# A minibinder around a tyrosine in a DUF952 protein

A tyrosine at the end of a helix marked the center of this site, its ring flanked by valines, a second tyrosine and charged side chains. It belonged to the target, a DUF952 domain-containing protein from Oceanospirillales.

Target sequence: MRNLYRIVKADTWKEAKEIGHIPRCGNDERRNRIHLNVHEAVEYVAAKYYVPDEQPLAIEFDTSSFLENIEWLEPTDELPWKQPLVDIPNLPIHAVVAIHQLDPGLVDGKNTYKLRKVTQDTARHS

Starting minibinder, 92 residues: SEIDNLSNYLDDEQYRILMELLRRYGEEVIVEAYKEAIRETSPSASAEVLARAFFRALRRLYRGRVDEALLAYLDKNPAFLRLILKMRNVFQ

Predicted structure:
Amino acid sequence: MRNLYRIVKADTWKEAKEIGHIPRCGNDERRNRIHLNVHEAVEYVAAKYYVPDEQPLAIEFDTSSFLENIEWLEPTDELPWKQPLVDIPNLPIHAVVAIHQLDPGLVDGKNTYKLRKVTQDTARHS
Amino acid sequence: SEIDNLSNYLDDEQYRILMELLRRYGEEVIVEAYKEAIRETSPSASAEVLARAFFRALRRLYRGRVDEALLAYLDKNPAFLRLILKMRNVFQ
């Protein structure tokens, strides 16, 4: 069983803590599925679709409570990893196991992120 | 498509703006206008500089009249300025 990731803007994460779940974005509502990412896709997806002033976070989820609701889409040329889609109403905050930083940068004028996993303050061997 | 993929990562206001641009001008014109704007600006150009390059390209490429009131609104709209930067990430 592997944990999955959702890239969440800082403002959305602030809202999620108040309401007890990760709010669906407009795309989740339109497609009636919650989009997650495998660990390997996080930096690429963040770099492609999030600008630094959005302050994206990589939220790590334990999937044990919704494992049977995950549909795995095959990779595409644009997204070369399997893509987990989750058929549940909302991602519960109690499934969150870690909140990781995405450190912004520029390489040859292109937006990049480096995933920085939580270490000393939440002492966990991952 | 890249536009379909990008739409997955937009907030509601960015999504409405993108869909309105596509409805008014067509996907082909919108995509080509973004590509021309990227070619005409430095990779480090501000969102405002890129947006204005996009508006110039849109005026060149669209066979009808562009809605100048809409473009003036978008020029100062933070959601659009963020959208234009996401488009650069996608098409660069």

That tyrosine, target Y49, met helices 1 and 6 of the binder. Around it lay target K48, V51 and E54, while target K9, N27 and R30 faced the stretch where binder helix 1 led into helix 2. All structures and binding effects here were computed, not measured, with each outcome reflecting a prediction of how well the interface fitted. Substitutions always refer to the binder, and each mutant was compared with the parent sequence, the best design up to that point.

## The central patch and the scaffold

The first mutant combined Y9→M, Y15→F and L85→K. Y9 had rested against target V45, Y49 and Y50, Y15 lay on target R30, and L85 grazed target V51. The set was predicted to destabilize the complex severely. No reliable binding pose emerged. Removing a ring from the hydrophobic patch or placing a charge beside it could have been responsible.

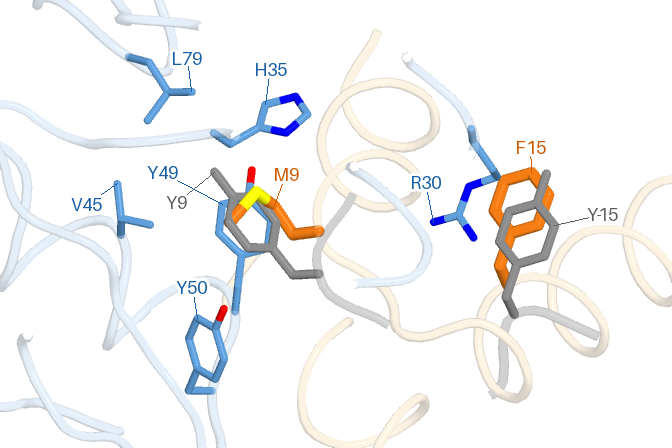
Y9→M and Y15→F near target R30, V45, Y49 and Y50, with old side chains gray, new ones orange and target residues blue. Throughout, dashed lines are the polar contacts of just the one model drawn; the text goes by what most predictions agree on, which may be fewer bonds.

L85→V and V90→M both fell in helix 6, where L85 brushed target V51 and V90 sat against target K48 and Y49. The result was a far poorer predicted binder, again without a dependable pose. Both positions stayed hydrophobic, which suggests that side-chain shape mattered at one or both.

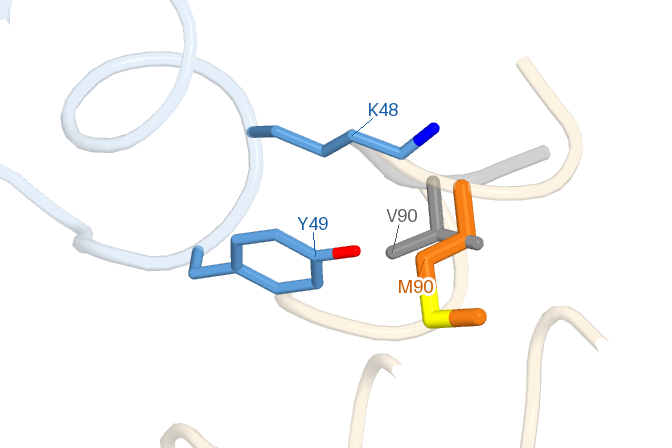
V90→M beside target K48 and Y49.

Y34→I changed a helix 3 residue that had no persistent contact with the target. It brought a large predicted gain and entered the parent sequence. The isoleucine made no lasting contact either, so the contacts do not explain the result, though an effect on the binder's own packing is possible.

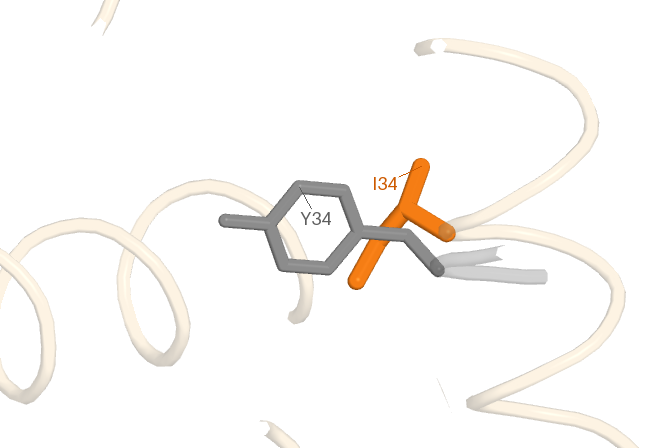
Y34→I, with no target residue near enough to be drawn.

## Helix 1 and the adjoining loop

Next came E2→D, S7→D and D11→Y. E2 and D11 had formed salt bridges with target K48 and K9, respectively, and the S7 backbone hydrogen-bonded to target R30. The predicted effect was strongly negative. D2 lost its bridge and sat near the acidic target E78, while D7 paired with target R30. Y11 hydrogen-bonded to target R6 and spread over target K9, T12, R24 and C25. These additions may not have repaid the loss of the original charge pairs.

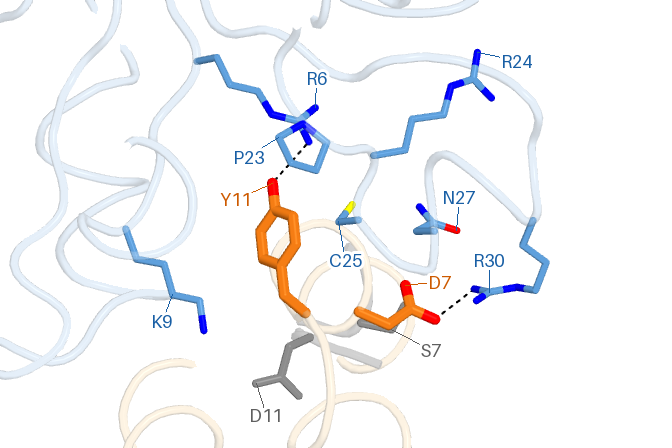
D11→Y and S7→D among target R6, K9, R24, C25, N27 and R30.

Another mutant carried N8→S, D11→W and V90→W. N8 had hydrogen-bonded to target N27, D11 paired with target K9, and V90 leaned on target K48 and Y49. This was predicted to impair binding greatly. S8 kept its hydrogen bond, W11 covered the surface around target K9 and bonded to target Y50, and W90 bonded to the target K48 backbone, but binder L6 left target Y49. Both aromatics tried at position 11 gave up the salt bridge, a plausible shared cost, although neither was tested alone.

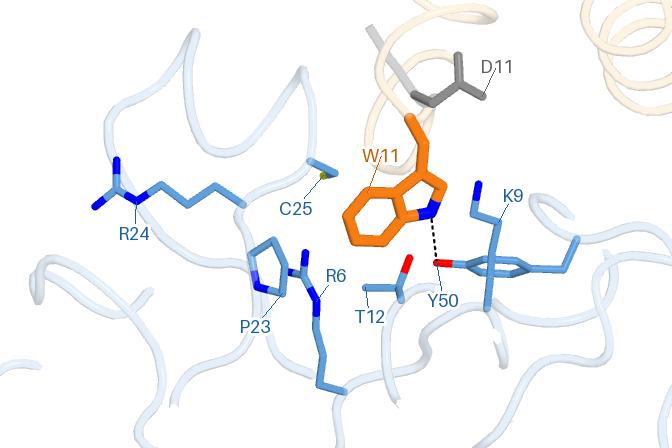
D11→W among target R6, K9, T12, R24, C25 and Y50.

## Polar contacts along helices 2 and 6

K86→E reversed a charge in helix 6. The lysine had lain against target Y49, hydrogen-bonded to its backbone and formed a salt bridge with target E54. This single substitution caused a large predicted loss, and the binder could no longer be placed with confidence. Glutamate cannot donate that hydrogen bond and would probably repel target E54.

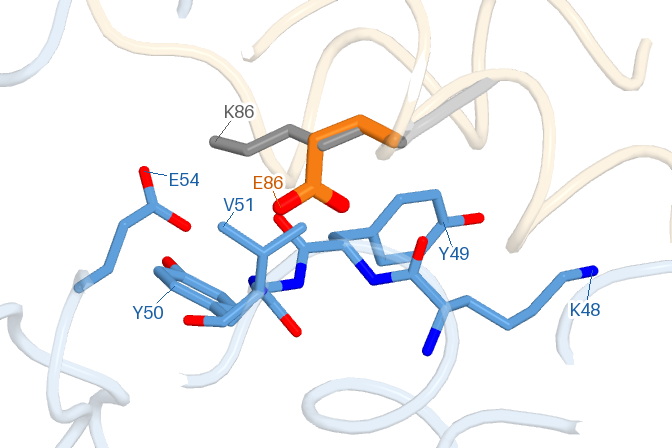
K86→E laid onto the earlier design's pose, with target K48, Y49, Y50, V51 and E54.

In helix 2, D12→E and Y15→L replaced an aspartate that skimmed target G26 and a tyrosine that packed against and hydrogen-bonded to target R30. Predicted binding was essentially unchanged, and the parent sequence was kept. Neither new residue held a steady contact, suggesting that this edge of the interface contributed little.

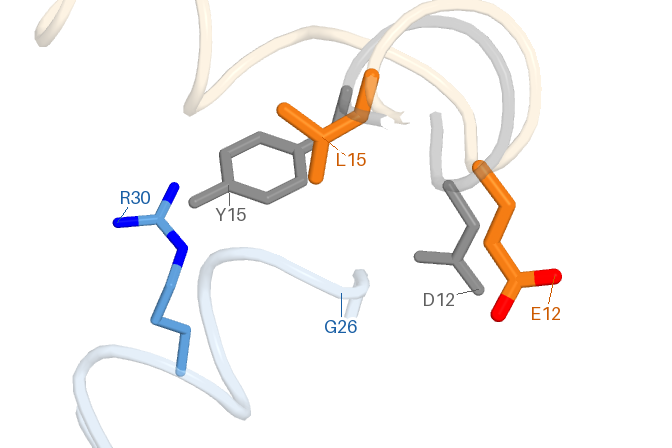
Y15→L and D12→E near target G26 and R30.

E2→R was paired with N89→F. E2 had bridged to target K48 and touched target E78, while N89 rested on target K48 and hydrogen-bonded to the target A47 backbone. The predicted effect was neutral, and neither substitution was retained. R2 still touched target E78, and F89 lay against target K48, V51 and N111. Added packing may have offset the lost polar contacts.

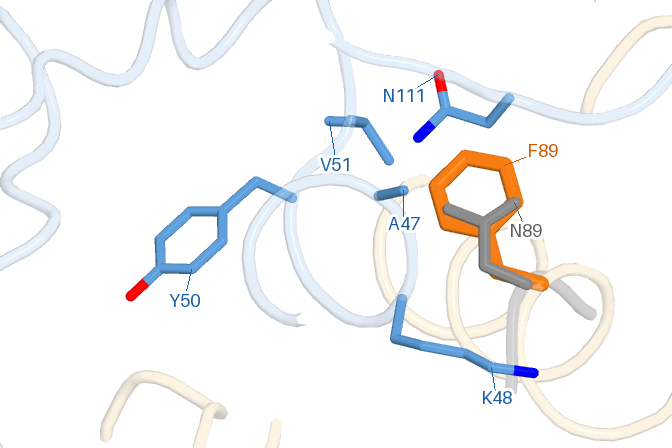
N89→F among target A47, K48, Y50, V51 and N111.

Q14→E and S42→P altered a helix 2 glutamine that just reached target E54 and a loop serine with no regular target contact. The mutant was a better predicted binder and became the parent sequence. Its contacts offered no clear reason. Binder K86 gained packing on target V51 but lost its bond to the target Y49 backbone, binder R82 lost a bridge to target D53, and E14 sat near the like-charged target E54. Proline may have helped by stiffening the loop.

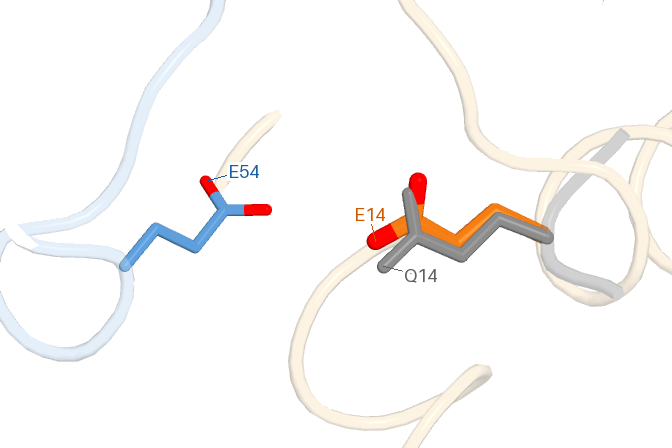
Q14→E beside target E54.

The next mutant brought together D12→P, R82→Q and L85→I. D12 had lightly touched target G26 and R30, R82 lay across target V51 and E54, and L85 rested on target V51. It was predicted to destabilize the complex substantially. Q82 and I85 preserved their packing, and Q82 hydrogen-bonded to target E54, but binder N8 and N89 lost hydrogen bonds to target N27 and A47. Removing a positive charge near target E54 may have hurt, as may the more restrictive proline and isoleucine.

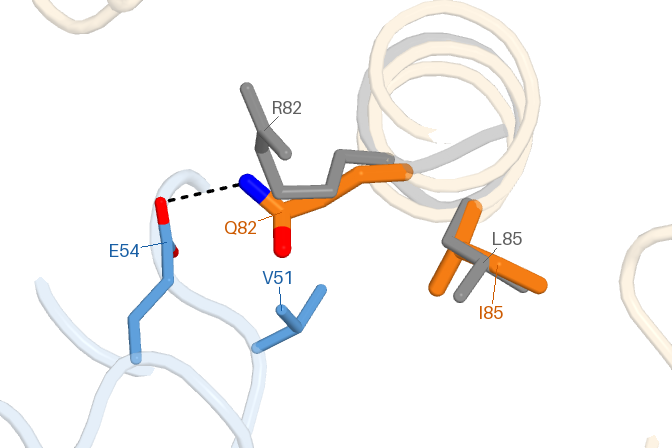
R82→Q and L85→I against target V51 and E54.

## The rim of the interface

N5→Q, L10→Y and P43→R changed peripheral positions. N5 had grazed target Y49, E78 and L79, L10 brushed target R30, and P43 sat on target G109. A large predicted loss followed. Q5 leaned on target E78, Y10 found no stable partner, and R43 approached the positive target K110, while binder Y9 lost contact with target Y50. Charge repulsion at position 43 was one possible contributor.

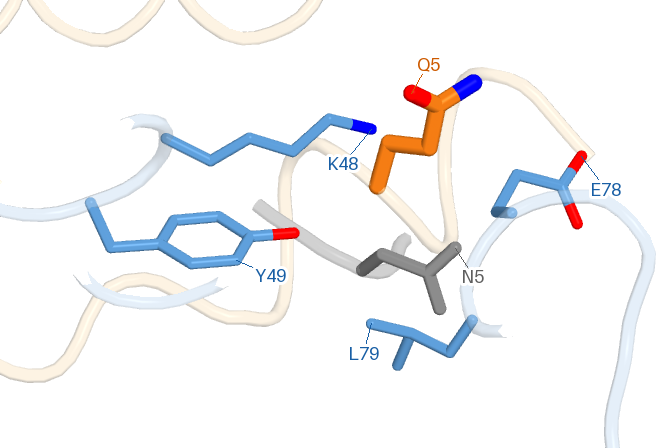
N5→Q near target K48, Y49, E78 and L79.

N8→L, L10→M and N89→Q were tried together. N8 had touched target N27 and bonded to it through its own backbone, L10 skimmed target R30, and N89 bonded to the target A47 backbone. The mutant was a much poorer predicted binder. L8 packed against target N27 and R31 without the hydrogen bond, M10 remained marginal, and Q89 bonded to target N111 and the backbones of target A47, K48 and Y50. The richer network did not rescue the design, perhaps because leucine suited its polar surroundings poorly.

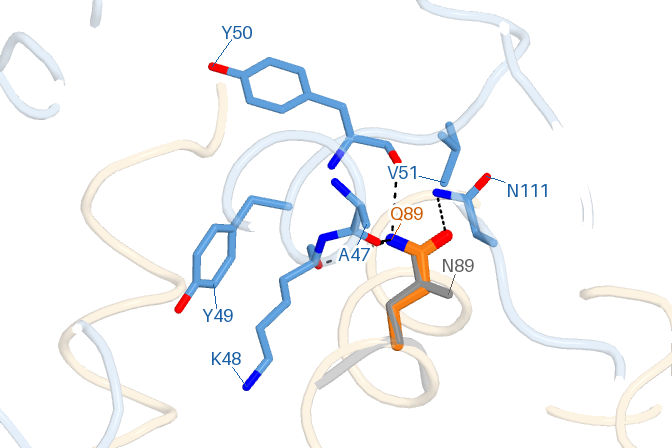
N89→Q among target A47, K48, Y49, Y50, V51 and N111.

Another combination was E2→D, N5→F and Y15→D. E2 had paired with target K48, N5 lay loosely by target Y49, E78 and L79, and Y15 rested on target R30. The predicted effect was sharply negative. F5 packed against target T76, E78 and L79, and D15 bridged to target R30, but binder S7 and N8 lost their backbone hydrogen bonds to the target. D2 again faced target E78 without a salt bridge, so repulsion or a shift of helix 1 may have contributed.

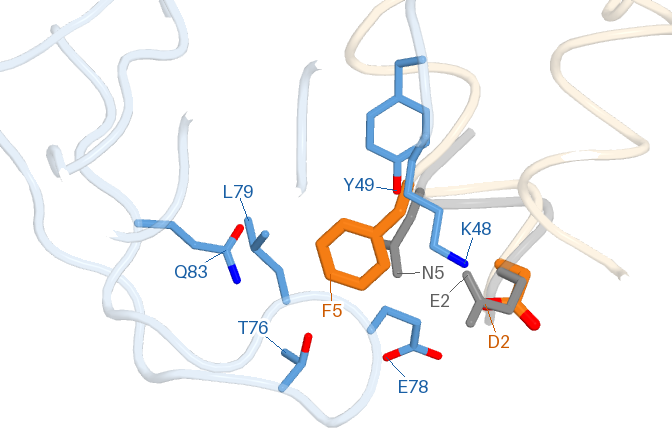
N5→F and E2→D near target K48, Y49, T76, E78 and L79.

N8→Q, L10→A and K76→G replaced the asparagine bonded to target N27, the loop leucine grazing target R30, and a loop lysine with no consistent target contact. The trio was predicted to improve binding and was carried forward. Q8 stayed against target N27 without the backbone bond, and A10 still grazed target R30. Binder N5 now packed against target Y49 and binder K86 regained its bond to that backbone, although binder E2 lost its salt bridge. A closer fit around target Y49 may explain the gain, which cannot be assigned to any one substitution.

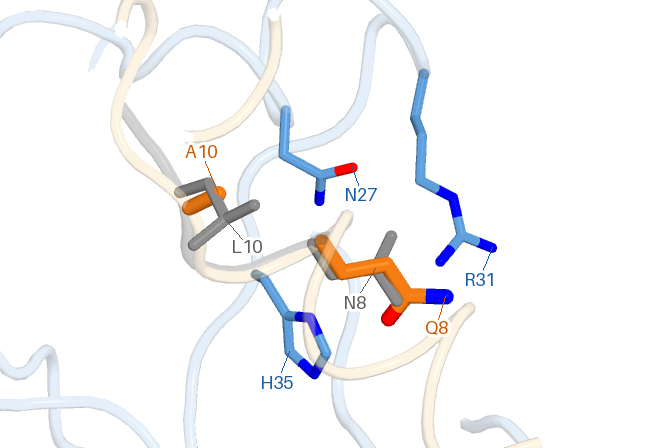
N8→Q and L10→A near target N27, R31 and H35.

A10→G and D12→G removed side chains that had only brushed the target, A10 at target R30 and D12 at target G26 and R30. The pair was predicted to impair binding. Neither glycine kept a steady contact, though binder Q8 reached target H35 and binder Y15 hydrogen-bonded to target R30. The glycines may have made the entry to helix 2 too flexible.

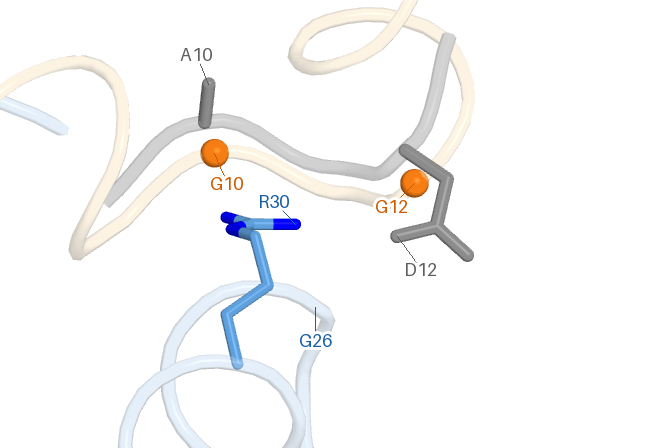
D12→G and A10→G near target G26 and R30.

P43→A accompanied R82→G. P43 had made glancing contact with target D108 and G109, while R82 lay on target V51 and formed a salt bridge with target E54. The outcome was a predicted loss. A43 still skimmed target G109, but G82 no longer engaged the target, and binder K86 lost its bond to the target Y49 backbone. Losing the arginine's charge and packing, or loosening helix 6 with glycine, could account for this.

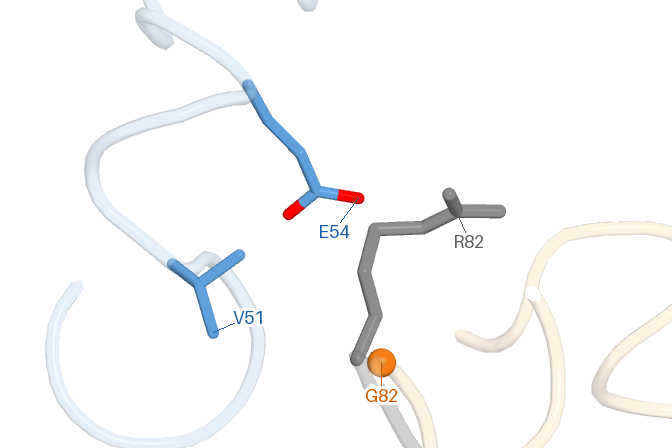
R82→G beside target V51 and E54.

## What the target wants from a binder

The best design carried N8→Q, L10→A, Q14→E, Y34→I, S42→P and K76→G. It was a far better predicted binder than the starting design, with a confidently modelled interface.

Final sequence: SEIDNLSQYADDEEYRILMELLRRYGEEVIVEAIKEAIRETPPSASAEVLARAFFRALRRLYRGRVDEALLAYLDGNPAFLRLILKMRNVFQ

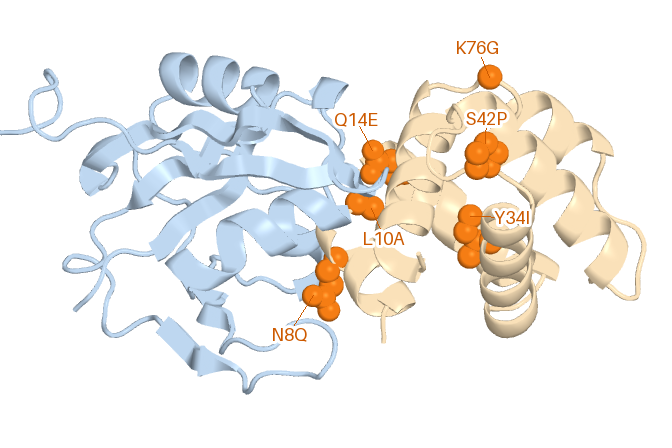
The whole final complex, with the target pale blue, the binder pale orange and side chains that differ from the start as orange spheres.

The predictions favored a binder that surrounded target Y49, using L6 and aromatic Y9 from helix 1 and compact V90 from helix 6, with L85 against target V51. They also favored positive side chains facing target E54. The evidence was clearest for binder K86 and suggestive for R82. Farther out, the preferred designs kept an acidic residue at binder position 11 for target K9 and a polar amide at position 8 for target N27. Binder positions 15 and 89 appeared more tolerant. Away from the interface, isoleucine at position 34 gave the only predicted gain traceable to a single substitution.

The clearest thing to avoid was a negative charge at binder position 86. Mutants with aromatics at 11, larger residues at 90, replacements for L85, aspartate at 2, or glycines at 10, 12 or 82 also fared poorly in the predictions, though always alongside other substitutions. New contacts at the rim often accompanied predicted losses, so the predictions favored preserving the fit around target Y49 over simply touching more of the target.